Design review: a nanobody against a cyanobacterial DUF4258 domain-containing protein

Target sequence: MRRLGLAKLGFMGILFGINWLSMGQAWGQSIPRIKTGVMYPQVRQELLSRGWILLPNASLLESPRLKPLERYLLNQQGYSELYGCELSGVDLCAFRFQSRKGDVLEISTVHLSVTPDGTILSWTRRRPAK

Starting nanobody sequence: QVQLVESGGGLVQPGGSLRLSCAASGITSDFNIMGWYRQAPGKQRELVARSLLDDITEYADSVKGRFTISRDNDKSTVYLQMNSLKPEDTAVYYCNIHIITRGGTSSTASWGQGTQVTVSS

Predicted complex (target, then binder):
């Protein structure tokens, strides 16, 4: 996990981007405007530029039985943040990022043959798991 | 329950056109993929066209330029405009929807009963 910057808060008064979770106005890592239909590589690049950290799935990375799409995304595209894919008639994948405070951002994508790197469906931001 | 009602199939001459319609009811999510598959006798069911949301479409190579998928989200209906029809397009055409769960990690599929398209002189 990353170290917190000086935003540990200097807590008090909110001043300066310090109430990151409760007010939504504190400093911290911003999320770009993610719209359904945008291509995943574009959003990935923007998230990295804003300081989001790739959050790998160790169980997937160590799996002897990667699905073909997972192998493409992990090994050819280098998307180590891939959490996994479900291939049940529609190829759906999830990618995870972590903020400096430990929040997890999960991005869900759909993969068609014309868009193999993925198209954004939705995203969620969650507090760290305990 | 999602229900799919297909219409528009029939007999048409080579070079002719048909428009298939599929009205969906019971959809509980805006995140869905609607599309058309076809199955000719003795062959496996194959994707013809599908549409994600409003603007992301995928076509089988054999129908590109001749078939157009479109959606009317207000009516929860997907259409397949089939132009320049060939005898090789003869098949049962099935409407399909995948409803994607709120988390975007799984989907459930529903299928129509199929509508016959026959291209013959």
């Amino acid at each position: 996990m990353r170290r917190l910057g000086l935003a540990k808060l200097g807590f008090m008064g909110i001043l300066f981007g310090i109430n990151w979770l409760s007010m939504g106005q504190a400093w911290g890592q911003s999320i770009p405007r993610i719209k359904t239909g945008v291509m995943y590589p574009q959003v990935r690049q923007e998230l990295l530029s804003r300081g989001w950290i790739l959050l790998p799935n160790a169980s997937l990375l160590e799996s002897p039985r990667l699905k073909p799409l997972e192998r493409y995304l992990l090994n050819q595209q280098g998307y180590s943040e891939l959490y996994g894919c479900e291939l049940s008639g529609v190829d759906l994948c999830a990618f995870r990022f972590q903020s400096r405070k430990g929040d997890v951002l999960e991005i869900s994508t759909v993969h068609l043959s014309v868009t193999p790197d993925g198209t954004i469906l939705s995203w969620t931001r969650r507090r760290p798991a305990k | 329950q999602v229900q799919l009602v297909e219409s528009g199939g029939g007999l048409v001459q080579p070079g002719g056109s048909l428009r298939l319609s599929c009205a969906a009811s019971g959809i509980t999510s805006d995140f869905n993929i609607m599309g058309w598959y076809r199955q000719a006798p003795g062959k496996q069911r194959e994707l013809v066209a599908r549409s994600l949301l409003d603007d992301i479409t995928e076509y089988a190579d054999s129908v590109k330029g001749r078939f157009t998928i479109s959606r009317d989200n207000d009516k929860s209906t997907v259409y397949l405009q089939m132009n320049s029809l060939k005898p090789e397009d003869t098949a049962v055409y099935y409407c399909n929807i995948h409803i994607i769960t709120r988390g975007g990690t799984s989907s459930t599929a529903s299928w129509g009963q199929g509508t016959q398209v026959t291209v013959s002189s």

The site spans target strands carrying Leu92, Ser108, Val110, Leu112 and Leu121, with loops at Thr36, Gly89–Val90 and Ser113. All three binder CDRs touch it. Numbering is sequential along each chain, not by an antibody scheme. Structures and binding changes are predictions, not measurements. Each trial mutates the parent, the best design so far.

Trial 1. With p.His98Lys and p.Gly103Arg in CDR3, predicted affinity falls. In the parent, His98 rests against target Gly89 and Val90, and the Gly103 backbone hydrogen-bonds to target Ser108. The variant has no reliable pose. Two long, positive side chains may be hard to accommodate, but their effects cannot be separated.

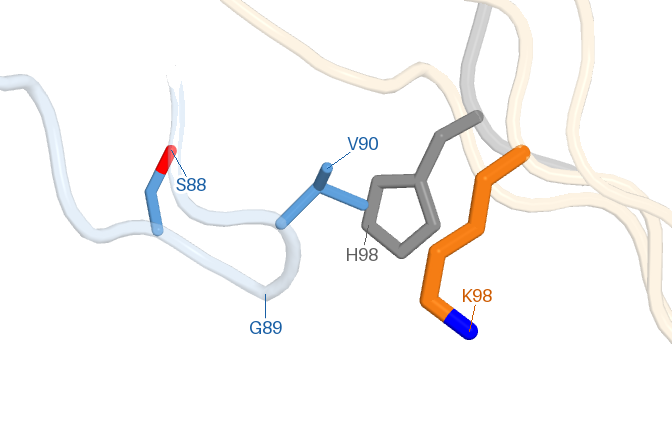
Binder p.His98Lys near target Ser88, Gly89 and Val90, with the old side chain gray, the new one orange and the target blue. The close-ups each come from a single predicted structure, whose polar contacts are dashed; the text goes by what most predictions agree on, which may be fewer bonds.

Trial 2. The binding prediction for p.Arg102Gln in CDR3 is essentially no change. Neither side chain touches the target consistently, so the charge seems dispensable in this parent, which is retained.

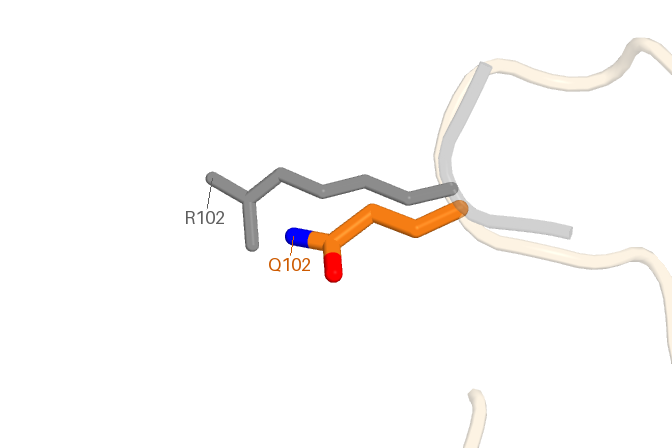
Binder p.Arg102Gln, with no target residue close enough to draw.

Trial 3. For p.Arg50Tyr in CDR2 with p.Ser106Ala in CDR3, the predicted effect is strongly unfavorable. Binder Arg50 hydrogen-bonds to the backbone of target Gly89, whereas Ser106 only grazes target Leu92. No dependable pose emerges for the variant. Losing arginine's long-reaching donor is the likelier cause, though it is not tested alone.

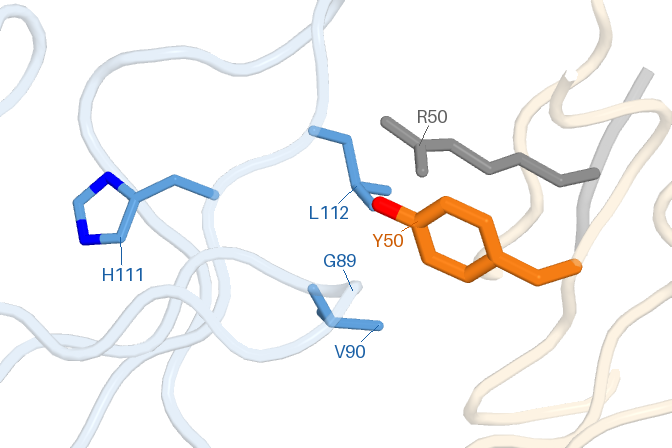
Binder p.Arg50Tyr near target Gly89, Val90, His111 and Leu112.

Trial 4. Binding by the CDR3 variant p.Ile100Asp with p.Gly104Asp is predicted to trail the parent's. Binder Ile100 lies against target Leu92 and Leu121, and Gly104 brushes target Leu92, Ser108 and Ser122. The variant's placement is uncertain, but burying carboxylates beside leucines would plausibly be costly.

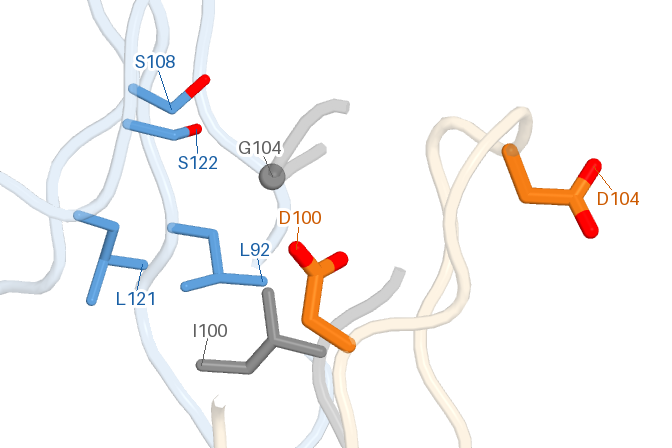
Binder p.Ile100Asp and p.Gly104Asp, laid onto the parent's pose, near target Leu92, Ser108, Leu121 and Ser122.

Trial 5. With p.Leu53Thr in CDR2 and p.Thr105Ile in CDR3, predicted affinity increases. Thr53 lacks leucine's steady contact with target Thr36. Where Thr105 only skimmed target Glu86 and Leu92, Ile105 nestles against both, plus Cys85, Cys93 and Ala94. Binder Phe31 gains contact with target Leu121, and the backbone hydrogen bond to target Ser108 passes from Gly103 to Gly104. Better nonpolar burial at 105 is a reasonable explanation, although neither mutation is isolated. Both enter the new parent.

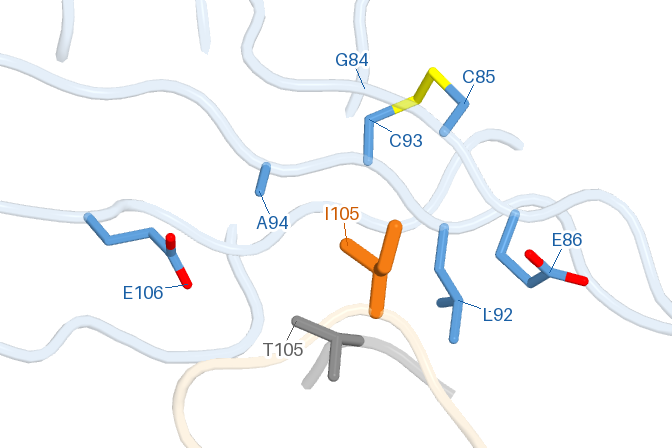
Binder p.Thr105Ile among target Gly84, Cys85, Glu86, Leu92, Cys93, Ala94 and Glu106.

Trial 6. When p.Phe31Tyr is put into CDR1, predicted affinity rises. Both rings lie on target Leu121 and Ser122, while binder Leu52 loses contact with that leucine. The hydroxyl may suit this partly polar surface, but no new hydrogen bond explains the gain. Tyr31 is carried forward.

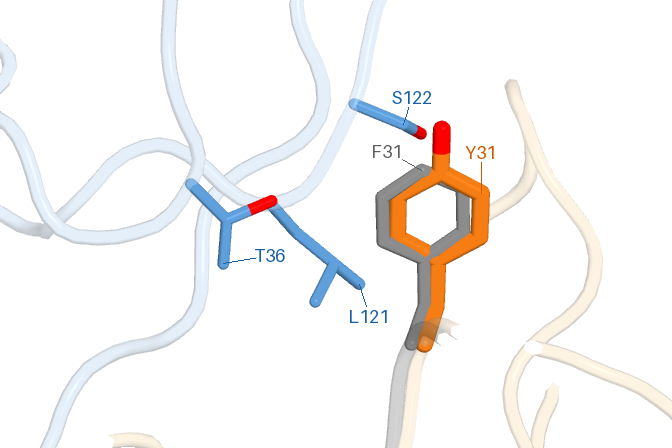
Binder p.Phe31Tyr near target Thr36, Leu121 and Ser122.

Trial 7. The binding prediction for p.Ile105Leu in CDR3 is a loss. Leucine still touches target Glu86, Leu92, Cys93 and Ala94, but misses Cys85. Two of the parent's hydrogen bonds disappear: binder Arg102 to the target Trp123 backbone, and the Gly104 backbone to target Ser108. Binder Leu52 also leaves target Thr36, while Ile56 reaches target Gly37. Since the side chains are isomers, shape probably matters, with isoleucine seating the loop better. Ile105 stays.

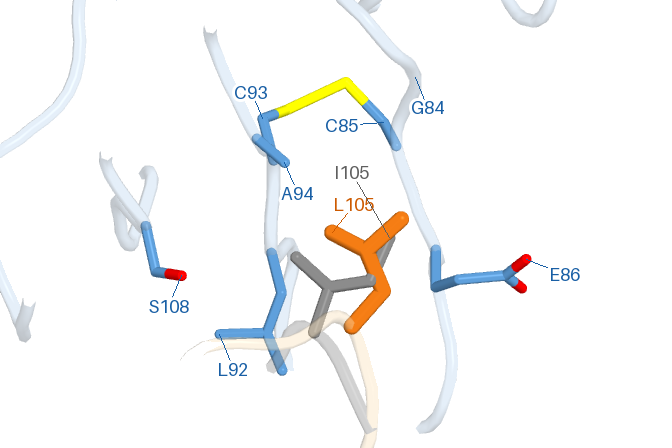
Binder p.Ile105Leu among target Gly84, Cys85, Glu86, Leu92, Cys93, Ala94 and Ser108.

Trial 8. For p.Ile100Ala in CDR3, the predicted effect is favorable. Alanine only grazes target Leu92 and Leu121, where isoleucine sat firmly. However, binder Arg50 gains contact with target Leu112, and the Gly104 backbone adds a hydrogen bond to target Glu106. A smaller side chain may let the binder settle closer, without the charge that aspartate brought in trial 4. Ala100 joins the parent.

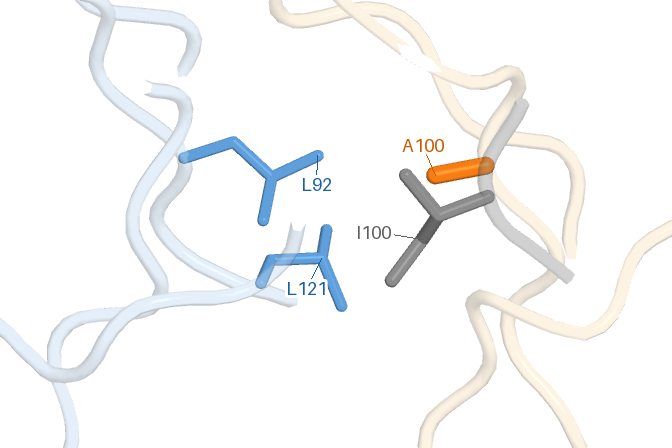
Binder p.Ile100Ala near target Leu92 and Leu121.

Trial 9. Binding by the variant with p.Ile33Gly in CDR1 and p.Arg102Lys in CDR3 is predicted to fall far behind the parent's. Binder Ile33 covers target Val90 and Val110, and Arg102 now bonds to the target Trp123 backbone and leans on Thr124. The variant cannot be placed with confidence. Glycine would leave the valines uncovered, and lysine may not reproduce arginine's bond. The neutral result in trial 2 predates these Arg102 contacts, so either mutation could contribute.

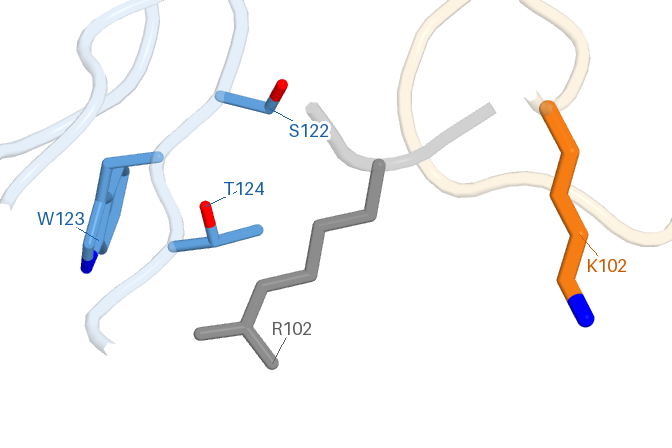
Binder p.Arg102Lys, laid onto the parent's pose, near target Ser122, Trp123 and Thr124.

Trial 10. With p.His98Asn in CDR3, predicted affinity is roughly maintained. Asparagine keeps the contact with target Val90 but not Gly89, suggesting that the histidine ring is not essential. The parent keeps His98.

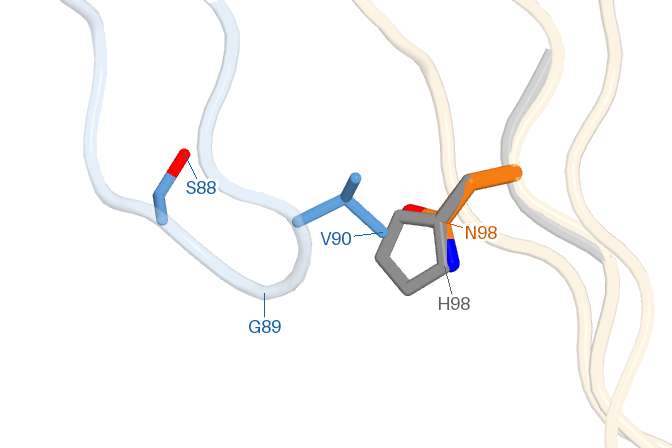
Binder p.His98Asn near target Ser88, Gly89 and Val90.

Trial 11. When p.Tyr31Gln in CDR1 is combined with p.His98Thr in CDR3, predicted affinity drops sharply. Gln31 keeps target Ser122 but loses Leu121, and Thr98 keeps target Val90 but loses Gly89. Binder Ala100 moves onto target Leu121, while Thr53 loses the contact it has by now made with target Thr36. Hydrogen bonds from binder Arg102 to target Trp123 and from Gly103 to target Ser122 also go. Asn98 gave up Gly89 without evident cost, so suspicion falls on the missing ring at 31, though threonine may share responsibility.

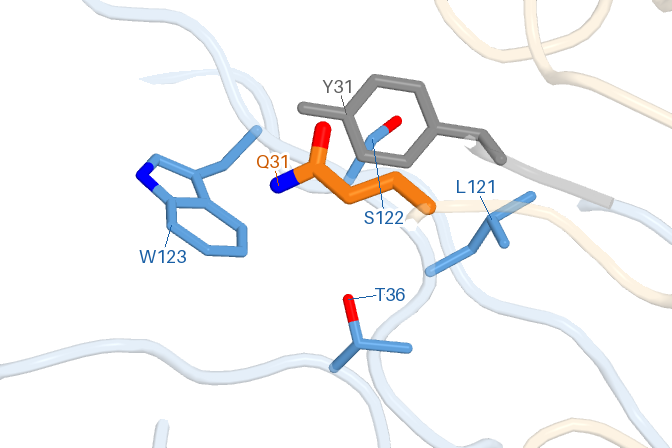
Binder p.Tyr31Gln near target Thr36, Leu121, Ser122 and Trp123.

Trial 12. The binding prediction for p.Thr57Lys in CDR2 is little or no change. Both residues merely brush target Val114, so the added charge presumably stays in solvent. Thr57 remains.

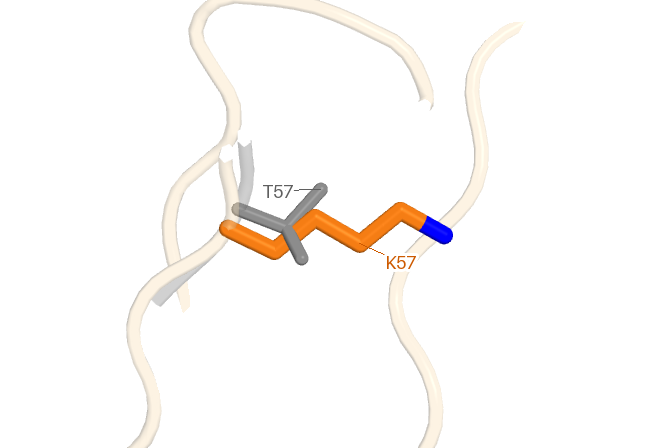
Binder p.Thr57Lys, with no target residue close enough to draw.

Trial 13. For p.Leu52Asp in CDR2 with p.Gly103Tyr in CDR3, the predicted effect is strongly unfavorable. Binder Leu52 sits against target Thr36 and Val110, and the Gly103 backbone bonds to target Ser122. No trustworthy pose results. Charge at a nonpolar contact, or bulk where the backbone approaches closely, could each be responsible.

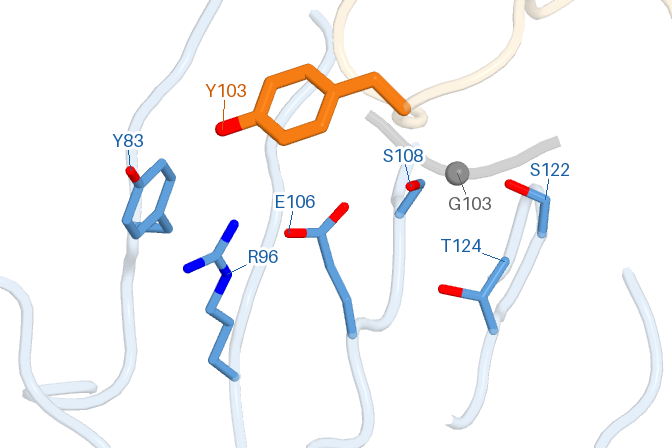
Binder p.Gly103Tyr near target Tyr83, Arg96, Glu106, Ser108, Ser122 and Thr124.

Trial 14. Binding by the CDR2 variant p.Thr53Phe is predicted to be weaker than the parent's. Threonine touches only target Thr36, whereas phenylalanine also reaches Gly37, Thr119 and Leu121. Binder Leu52, however, loses its contact with that threonine. The ring may displace its neighbor, and its wider reach brings no net benefit. Thr53 stays.

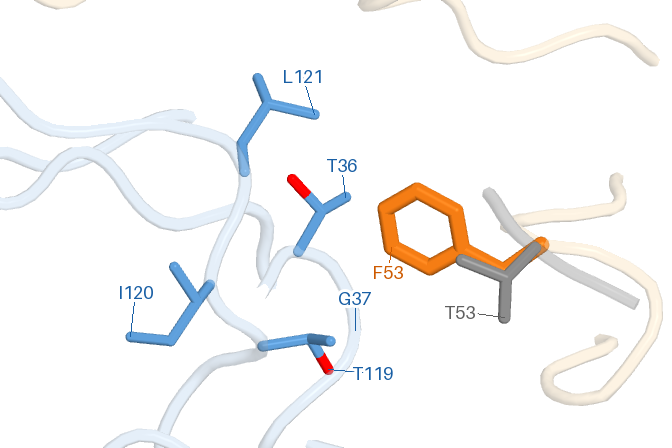
Binder p.Thr53Phe near target Thr36, Gly37, Thr119, Ile120 and Leu121.

Trial 15. With p.Gly104Lys and p.Ser107Tyr in CDR3, predicted affinity decreases greatly. Tyr107 turns serine's glancing contacts with target Ser88 and Leu92 into close ones and hydrogen-bonds to Ser88's side chain and backbone. Lys104, however, loses glycine's backbone bonds to target Glu106 and Ser108. Binder Gly103 also lets go of target Ser122, His98 of Gly89, and Ile105 of Glu86, while Ala100 gains Leu121. Either mutation could be unseating the loop, and both are discarded.

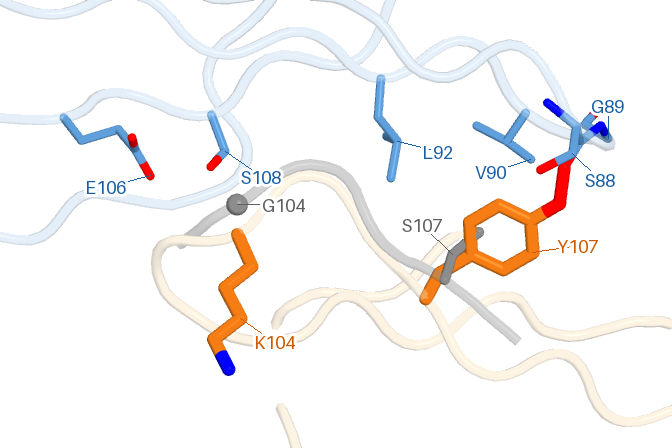
Binder p.Ser107Tyr and p.Gly104Lys near target Ser88, Gly89, Val90, Leu92, Glu106 and Ser108.

The best design comes from trial 8 and carries p.Phe31Tyr, p.Leu53Thr, p.Ile100Ala and p.Thr105Ile. It is predicted to bind far better than the starting nanobody, with a confidently modelled interface.

Final sequence: QVQLVESGGGLVQPGGSLRLSCAASGITSDYNIMGWYRQAPGKQRELVARSLTDDITEYADSVKGRFTISRDNDKSTVYLQMNSLKPEDTAVYYCNIHIATRGGISSTASWGQGTQVTVSS

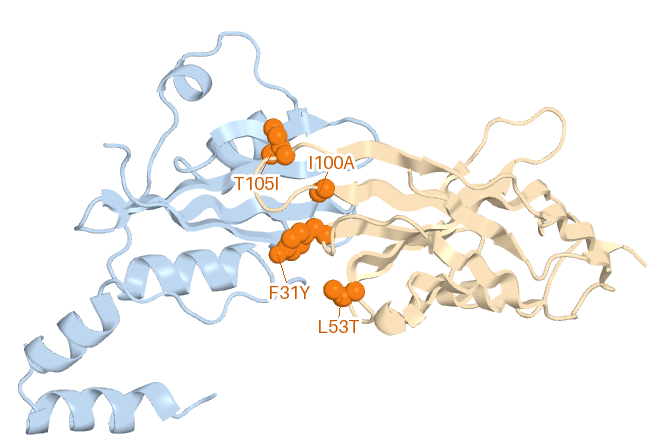
The final complex, with the target pale blue, the binder pale orange and side chains that differ from the start as orange spheres.

The predictions favor a close-fitting CDR3: small alanine at 100, isoleucine at 105 against target Cys85, Glu86 and Leu92–Ala94, and glycines at 103 and 104, whose backbones bond to target Ser122, Glu106 and Ser108. They also favor tyrosine at 31 over target Leu121 and Ser122.

The best model keeps nonpolar Ile33 and Leu52 over target Val90 and Val110, and Ile56 against target Gly37 and Thr119. Binder Arg50, Glu58 and Arg102 hydrogen-bond to the target backbone at Gly89, Ser113 and Trp123, respectively. Of these supporting contacts, none is tested by a single mutation. Binder position 57 tolerates lysine, and 98 tolerates asparagine.

The predictions argue against leucine at 105 and phenylalanine at 53. With less certainty, because the mutations come in pairs, they also disfavor replacing either CDR3 glycine, removing the ring at 31, or putting acids at 52 or 100.